The target is the zinc-dependent sulfurtransferase SufU.

Target sequence: MDDLYRELILDHYQHPHHHGEIPEADITYEDSNPLCGDKIRFDIKVKNGIVEDVRFNGKGCAISQASASMLSDELVGKSLDEIKKLDKQFILDMLGIPLGPTRIKCALLPLKVVKAGAYGITTWPDEEDED

Starting binder: SSPERRMAEKVGAKALALARDPHEPPAFRREARRLHEALERLLAAGRFDPEEGFRLIKETAALARLSRDPSDRFFGEFFERRARELEREYLARR

Co-folded model of the target and the binder:
Amino acid sequence: MDDLYRELILDHYQHPHHHGEIPEADITYEDSNPLCGDKIRFDIKVKNGIVEDVRFNGKGCAISQASASMLSDELVGKSLDEIKKLDKQFILDMLGIPLGPTRIKCALLPLKVVKAGAYGITTWPDEEDED
Amino acid sequence: SSPERRMAEKVGAKALALARDPHEPPAFRREARRLHEALERLLAAGRFDPEEGFRLIKETAALARLSRDPSDRFFGEFFERRARELEREYLARR
Repeated sequence: MDDLYRELILDHYQHPHHHGEIPEADITYEDSNPLCGDKIRFDIKVKNGIVEDVRFNGKGCAISQASASMLSDELVGKSLDEIKKLDKQFILDMLGIPLGPTRIKCALLPLKVVKAGAYGITTWPDEEDED
Repeated sequence: SSPERRMAEKVGAKALALARDPHEPPAFRREARRLHEALERLLAAGRFDPEEGFRLIKETAALARLSRDPSDRFFGEFFERRARELEREYLARR
């Protein structure tokens, strides 16, 4: 099982899915993580409340880049309400490999960007666990 | 840009991430910073030196394999393998 997730992460890192820009995107947002120097932008096209297309770009560590690519696949076809419900555990399960504490922030940055762009929620997804 | 240069950019990002991880010992972080700065100088040079690139990539990969973070160790193994592949391809083109 770990080998399957490792292969998926390497594929997404080497051959990013949905890399690029959407010039007429409905949602565009960019943010950074100073702990690893990551900077990620998402462009999202929405039709009838459903994500029709997603592109991301930026630079950063391998975990943040793989996370952005894998998240892009997951977003297509979701409603904006479904995106609001995505959380830290979703990202960790999506990646499927062990992460140290600093790399968890790298993994979460793409979701942070998407939620901020879609709903203005600017807190880190792991801060949502304080309840 | 060349595959070698693109890999050096990616590995430079990893070196910076290693240097900034407060969970690593200071000696580890100092070495990661040295490698990051060396990669930045290589990338800023007017002409990219692929042999220096391969050397720095391999050194950074070796450091990543010593990380306390299992994902850093995983990517260290990948970068080491990829550097050897790219080096063979480069030498075949010379």

Every structure and binding effect described here is a computational prediction, not a measurement.

I only have budget for variants that improve binding, so does p.Arg20Leu/p.Phe75Leu qualify? It doesn't; predicted binding drops sharply. In the binder's first helix, Arg20 hydrogen-bonds to the backbone of target Pro34 and rests against Leu35. In its fourth helix, Phe75 nestles among target Ile9, Leu10, Tyr13, Ala62 and Ile63. Leucine cannot make that bond and offers less surface than phenylalanine, but the variant cannot be placed reliably, and either edit could be responsible.

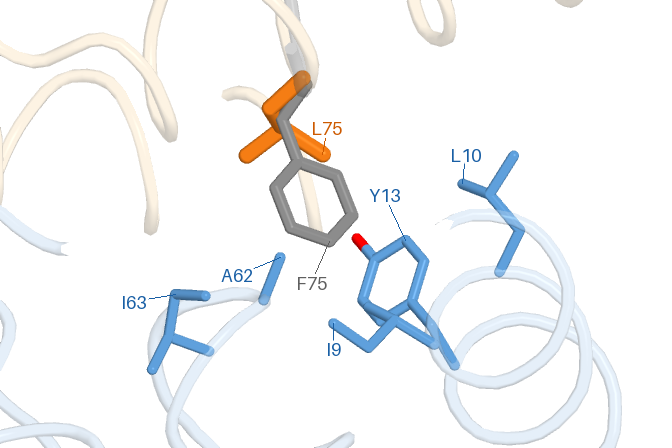
p.Phe75Leu laid onto the parent's pose near target Ile9, Leu10, Tyr13, Ala62 and Ile63, with the old side chain gray, the new one orange and target residues blue. Each close-up shows one of several predicted models, with close polar atoms joined by dashes; the text follows the consensus of the predictions, so the two can differ.

Is p.Asp72Tyr a gain, a loss or neutral? A large predicted loss. Binder Asp72, in the fourth helix, forms a salt bridge with target Arg103. Tyrosine removes the charge and adds bulk, which may be why no dependable binding arrangement emerges.

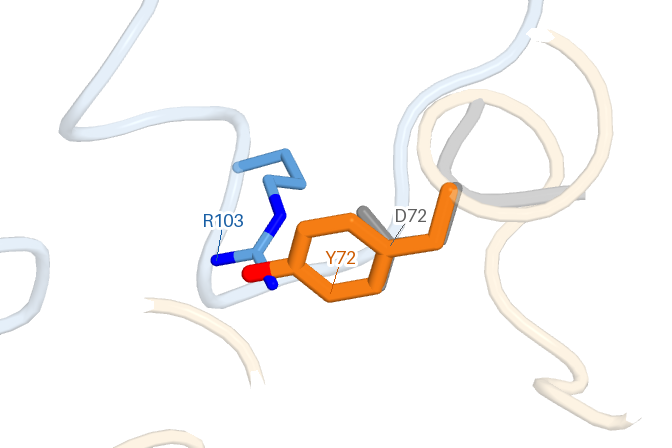
p.Asp72Tyr laid onto the parent's pose beside target Arg103.

Is this binder improved by p.Arg20Glu/p.Phe78Met/p.Phe79Leu? It appears not; modelled binding is far worse, and the placement is uncertain. Besides reversing a charge, this design removes fourth-helix rings: Phe78 lies against target Leu10, Tyr13 and Gln14, and Phe79 against Tyr13. Losing that aromatic cover is a plausible cause, though the edits cannot be separated here.

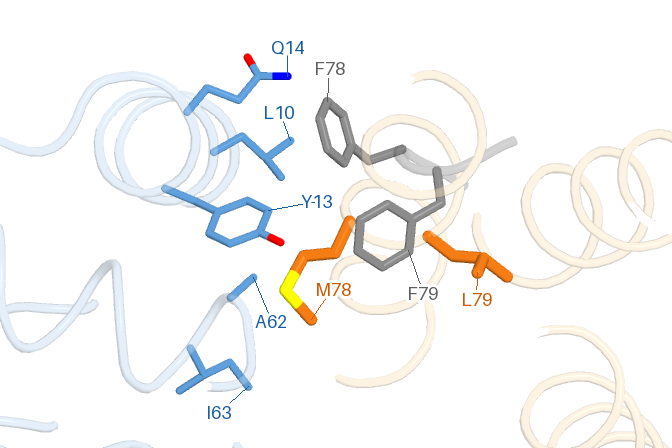
p.Phe78Met and p.Phe79Leu near target Leu10, Tyr13 and Gln14.

Does p.Ala13Met earn a place in the budget? It does; predicted binding goes up. Ala13, in the binder's first helix, only grazes target Gly60. The longer methionine settles against Lys59 and Gly60, probably filling spare room. The edit joins the parent sequence.

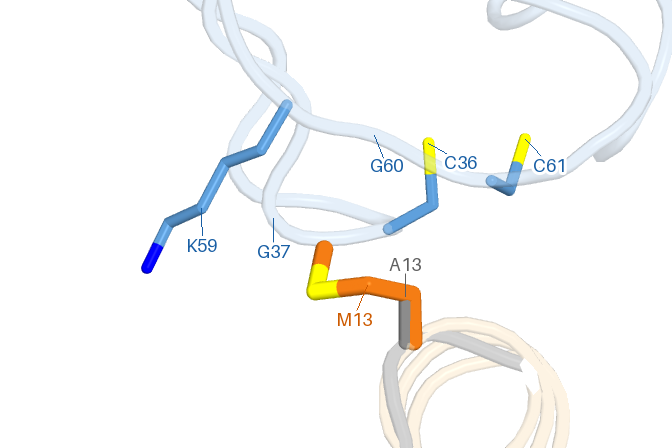
p.Ala13Met near target Lys59 and Gly60.

Gain, loss or neutral for p.His23Phe/p.Asp69Thr? A heavy loss in the prediction, with no trustworthy complex. Both residues sit in binder loops. His23 touches target Pro101 and hydrogen-bonds to Thr102, while Asp69 bonds to the Gly100 backbone and leans on Arg103. Phenylalanine lacks histidine's polar atoms and threonine lacks aspartate's charge, so either could weaken the hold on this stretch.

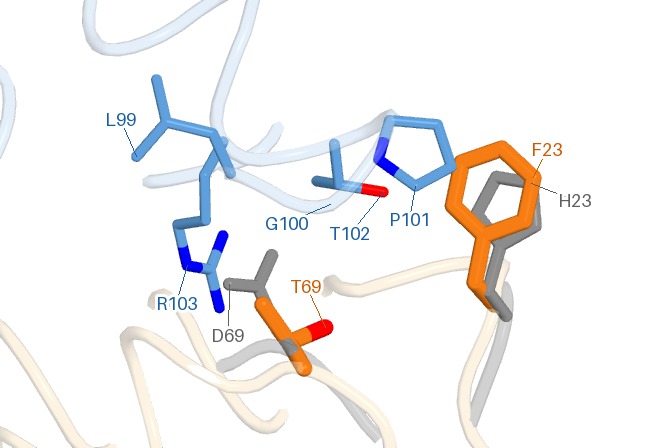
p.His23Phe and p.Asp69Thr laid onto the parent's pose by target Gly100, Pro101, Thr102 and Arg103.

Is the binder improved by p.Asp69Tyr? It appears not; predicted binding falls steeply, and the binder's position is again unresolved. This single edit shows that position 69 is sensitive by itself. A compact acid probably suits the space between target Gly100 and positively charged Arg103 better than a large neutral ring does.

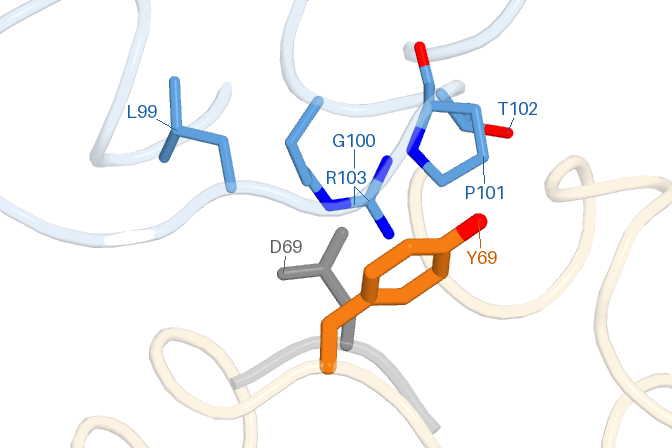
p.Asp69Tyr laid onto the parent's pose near target Gly100 and Arg103.

Is p.Ala17Asn worth the budget? No; computed binding is about flat. In the first helix, asparagine trades alanine's contact with target Cys36 for a hydrogen bond to that residue's backbone, and keeps its own backbone bond to Arg103. Binder Arg20 meanwhile slips off target Leu35, so the changes may cancel.

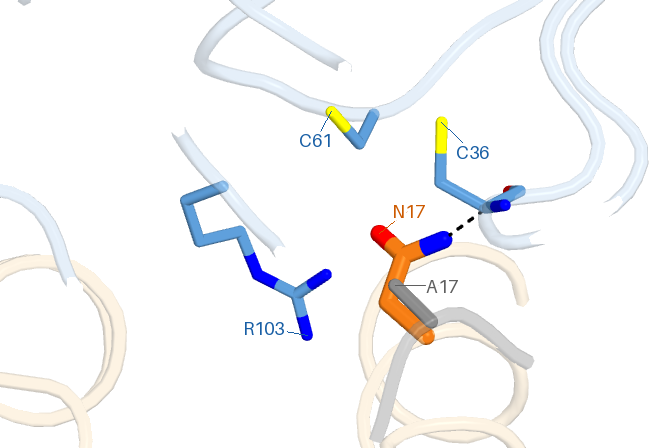
p.Ala17Asn near target Cys36, Cys61 and Arg103.

Would you call p.Phe74Tyr a gain, a loss or neutral? A predicted loss. Phe74, in the fourth helix, lies against target Arg6 and Leu10, whereas tyrosine keeps only Arg6. The added hydroxyl may fit poorly on this greasy surface and shift the ring.

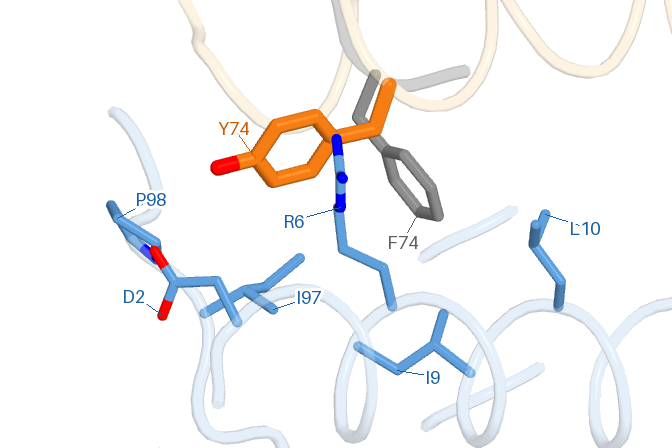
p.Phe74Tyr near target Arg6, Leu10 and Ile97.

Does p.Arg20Glu improve the binder? Apparently not; the prediction hardly changes. Glutamate gives up arginine's bond to target Pro34 and only skims the loop around it, and binder Ala17 loses target Cys36. Those contacts seem dispensable, which points to the lost phenylalanines as the likelier problem in the earlier design containing this edit.

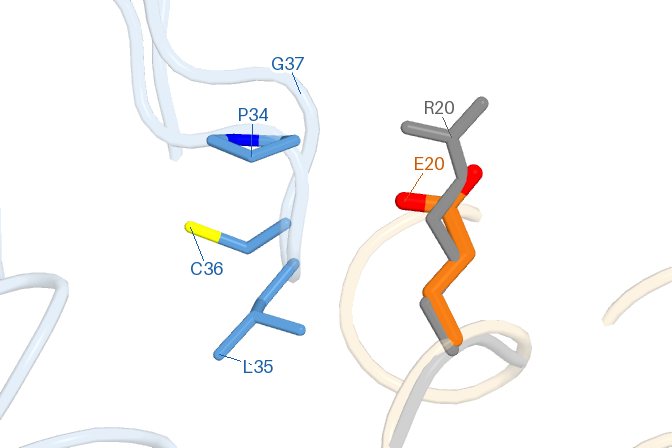
p.Arg20Glu beside target Pro34, Leu35, Cys36 and Gly37.

On a budget reserved for improvements, does p.Phe78Tyr qualify? It doesn't; predicted binding stays about level. The ring still covers target Leu10, Tyr13 and Gln14, and now hydrogen-bonds to Gln14. An exposed hydrogen bond often earns little because it replaces bonds to water, which may be the case here.

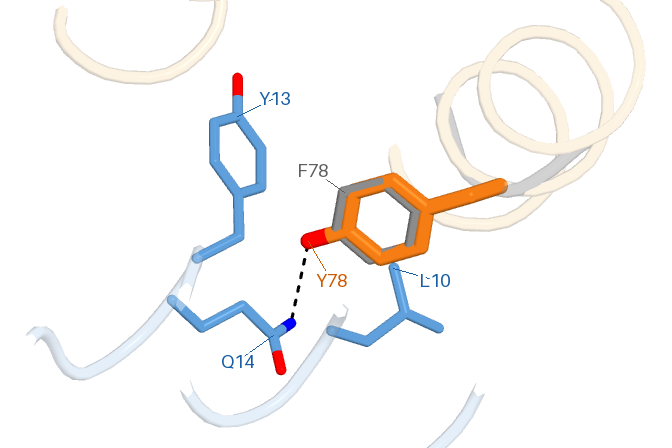
p.Phe78Tyr against target Leu10, Tyr13 and Gln14.

Is p.Asp72Leu/p.Arg81Ile a gain, a loss or neutral? A severe computed loss, without a credible placement. Binder Arg81, in the fourth helix, merely brushes target Leu10. Leucine at 72 cannot form the salt bridge to target Arg103, making it the stronger suspect, although neither edit is tested alone.

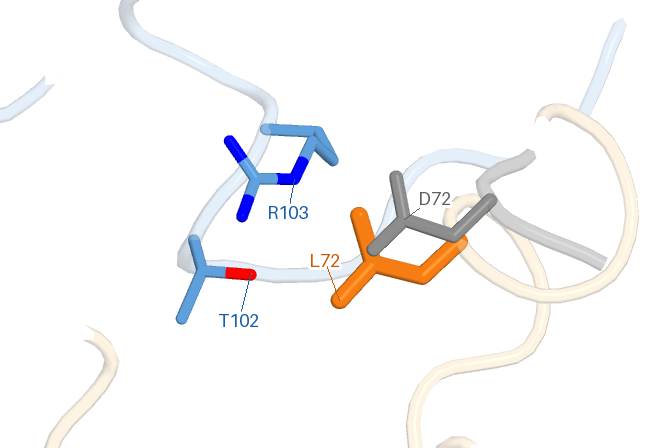
p.Asp72Leu near target Thr102 and Arg103.

Is the binder improved by p.Asp72Glu/p.Phe79Leu? It appears not; predicted binding is much worse, and the complex is poorly defined. Glutamate keeps the charge facing target Arg103 but lengthens the side chain, while leucine removes a ring from target Tyr13. This design cannot tell us which matters more.

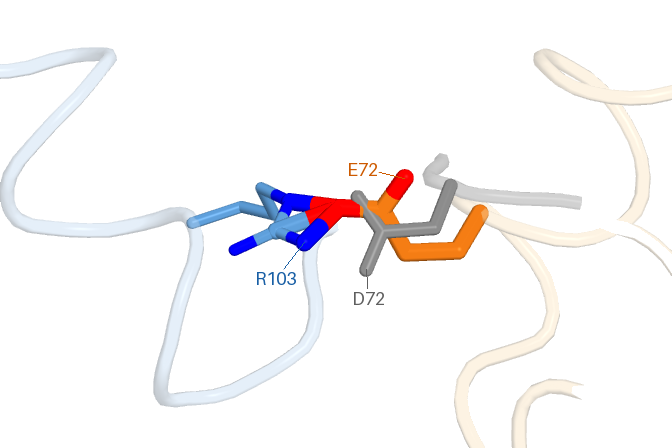
p.Asp72Glu beside target Arg103.

Does p.Lys14His make the budget? It does; modelled binding rises. Lys14, in the first helix, puts a positive charge near target Arg103. The mostly neutral histidine probably eases that repulsion, and it both touches target Ala62 and hydrogen-bonds to its backbone. Binder Lys10 also gains a bond to the target's Tyr13 backbone, and binder Arg20 reaches target Cys36. The parent sequence takes this edit.

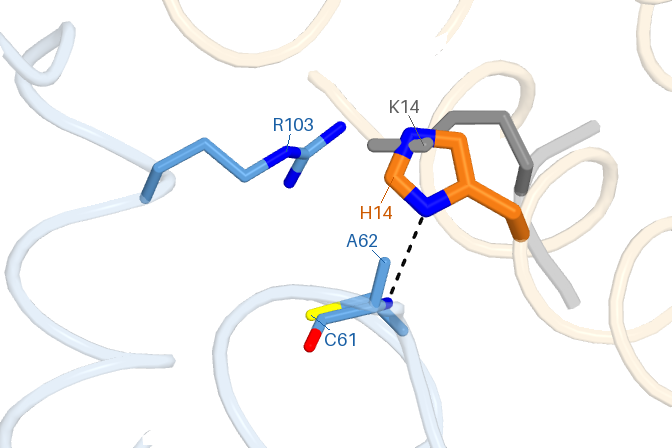
p.Lys14His near target Cys61, Ala62 and Arg103.

Gain, loss or neutral for p.Asp72Glu alone? A large predicted loss, again with no reliable placement. The charge is intact and the side chain is only one carbon longer. Together with the tyrosine and leucine designs, this suggests that pairing with target Arg103 takes both aspartate's charge and its short reach.

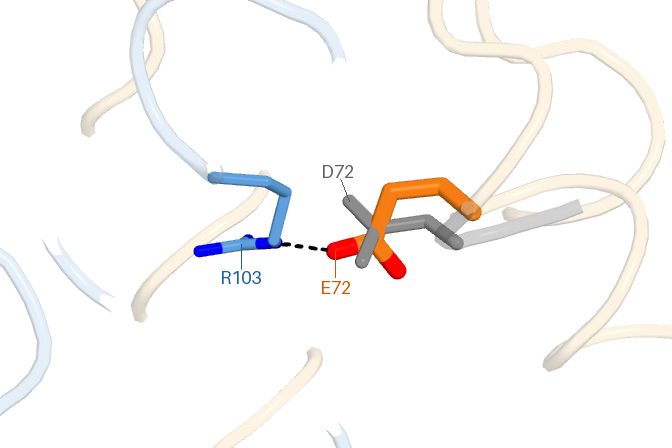
p.Asp72Glu next to target Arg103.

Is the binder improved by p.Phe78Leu? It appears not; predicted binding worsens. Leucine keeps target Leu10 and Tyr13 but misses Gln14, and binder Phe75 loses target Leu10. New contacts do not compensate: binder Ser71 bonds backbone to backbone with target Pro98, binder Phe74 meets target Ile9, and binder Arg81 forms a salt bridge with target Glu7. Since tyrosine is tolerated, position 78 seems to prefer a broad ring.

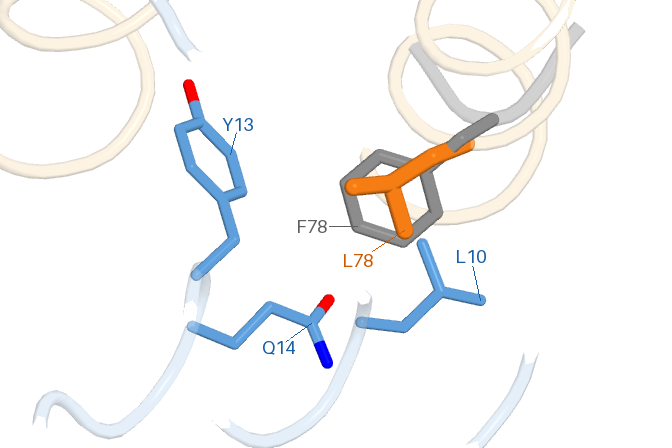
p.Phe78Leu against target Leu10, Tyr13 and Gln14.

Does p.Met13Ala/p.Ala27Ser/p.Leu39Phe deserve the budget? It does; computed binding goes up. The restored Ala13 keeps target Gly60 but lets go of Lys59, and positions 27 and 39, in the second helix, make no lasting target contact before or after. Binder His14 gains target Cys61, while binder His23 loses its bond to target Thr102. These contacts do not explain the gain, and no single edit can be credited. All three enter the parent sequence.

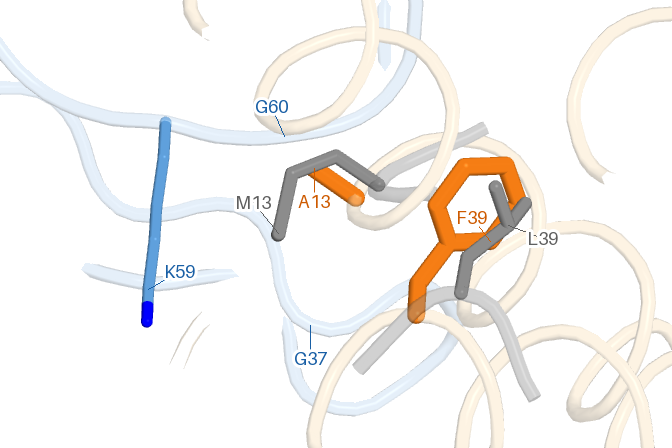
p.Met13Ala and p.Leu39Phe, with target Gly37, Lys59 and Gly60.

How does p.Lys10Met/p.Arg20Phe come out: gain, loss or neutral? A predicted gain. In the first helix, Met10 stays against target Tyr13 but gives up lysine's bonds to the Tyr13 and Gln14 backbone, and binder Arg6 now bonds to the latter. Phe20 covers target Leu35 and Cys36 without the Pro34 bond, while binder Ala17 loses target Cys36. Nonpolar side chains may suit these patches better, though each edit's share is unknown. Both join the parent sequence.

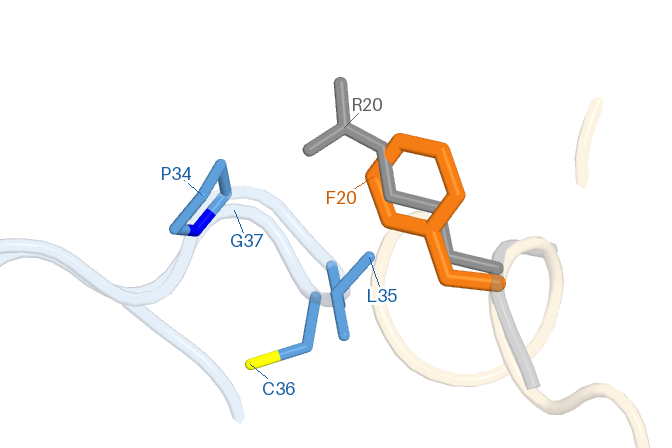
p.Arg20Phe beside target Pro34, Leu35 and Cys36.

Is the binder improved by p.Met7Phe? It appears not; predicted binding is essentially unchanged. Met7, in the first helix, has no persistent target contact, and phenylalanine only grazes target Tyr13, probably too lightly to matter.

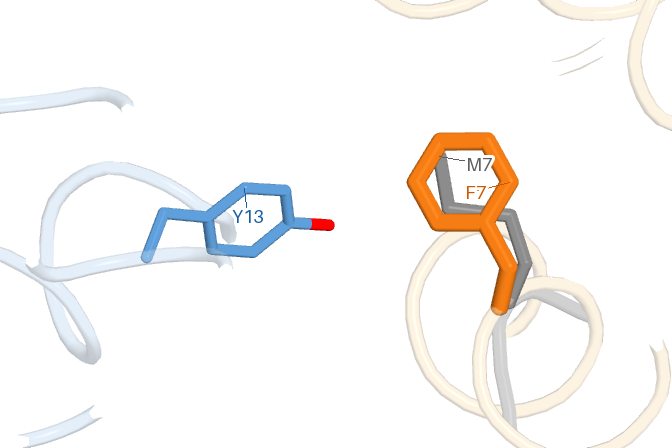
p.Met7Phe near target Tyr13.

Would I spend the budget on p.Ala13His/p.Asp21Glu/p.Arg81Ile? No; predicted binding goes far down. His13 adds target Lys59 to its Gly60 contact, Glu21 keeps the binder loop's hydrogen bond and contact with target Thr102, and Ile81 loses a faint touch on target Leu10. Elsewhere, binder Arg6 loses its bond to target Gln14, and binder His23 leaves target Pro101. Those losses may contribute, but they do not clearly explain so large a drop or single out an edit.

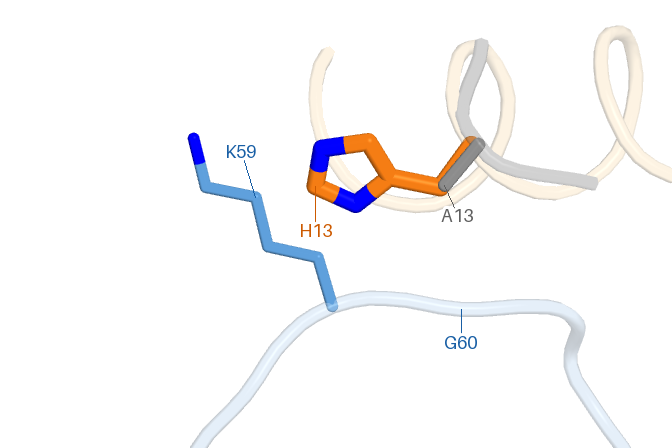
p.Ala13His near target Lys59 and Gly60.

The best design overall carries p.Lys10Met/p.Lys14His/p.Arg20Phe/p.Ala27Ser/p.Leu39Phe. It is predicted to bind far better than the starting binder, with a confidently modelled interface.

Final binder: SSPERRMAEMVGAHALALAFDPHEPPSFRREARRLHEAFERLLAAGRFDPEEGFRLIKETAALARLSRDPSDRFFGEFFERRARELEREYLARR

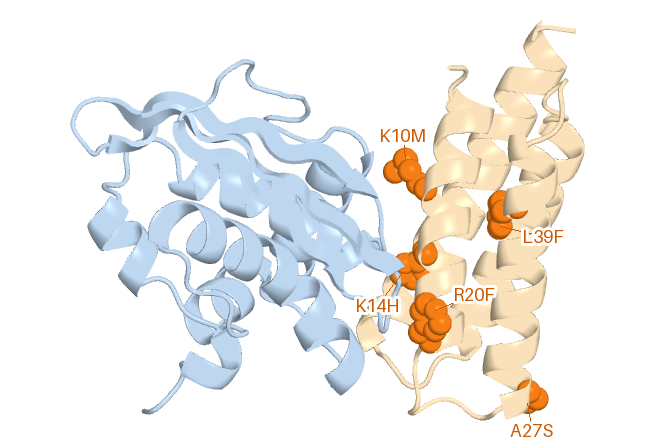
The final complex, with the target pale blue, the binder pale orange and side chains that differ from the start as orange spheres.

For SufU, the predictions favor an aromatic face from binder positions 74, 75, 78 and 79 over the target surface around Leu10, Tyr13 and Ile63. Position 74 prefers phenylalanine to tyrosine, while 78 accepts either and does worse with leucine. Rings at 75 and 79 look worth keeping, though they are only ever changed alongside other residues.

Around target Arg103, the predictions favor short acids at binder positions 69 and 72, and histidine in place of lysine at 14. Binder Asp21 and His23 supply hydrogen bonds to target Thr102 in the best design. The first helix is more forgiving: Met10 and Phe20 help as a pair, against target Tyr13 and the Leu35 and Cys36 loop, and both alanine and methionine at 13 appear in improved designs.

The predictions argue against bulk at 69, any replacement tried at 72 including glutamate, and stripping rings from the fourth helix. An extra hydrogen bond alone, as at 17 or 78, brings no clear predicted benefit.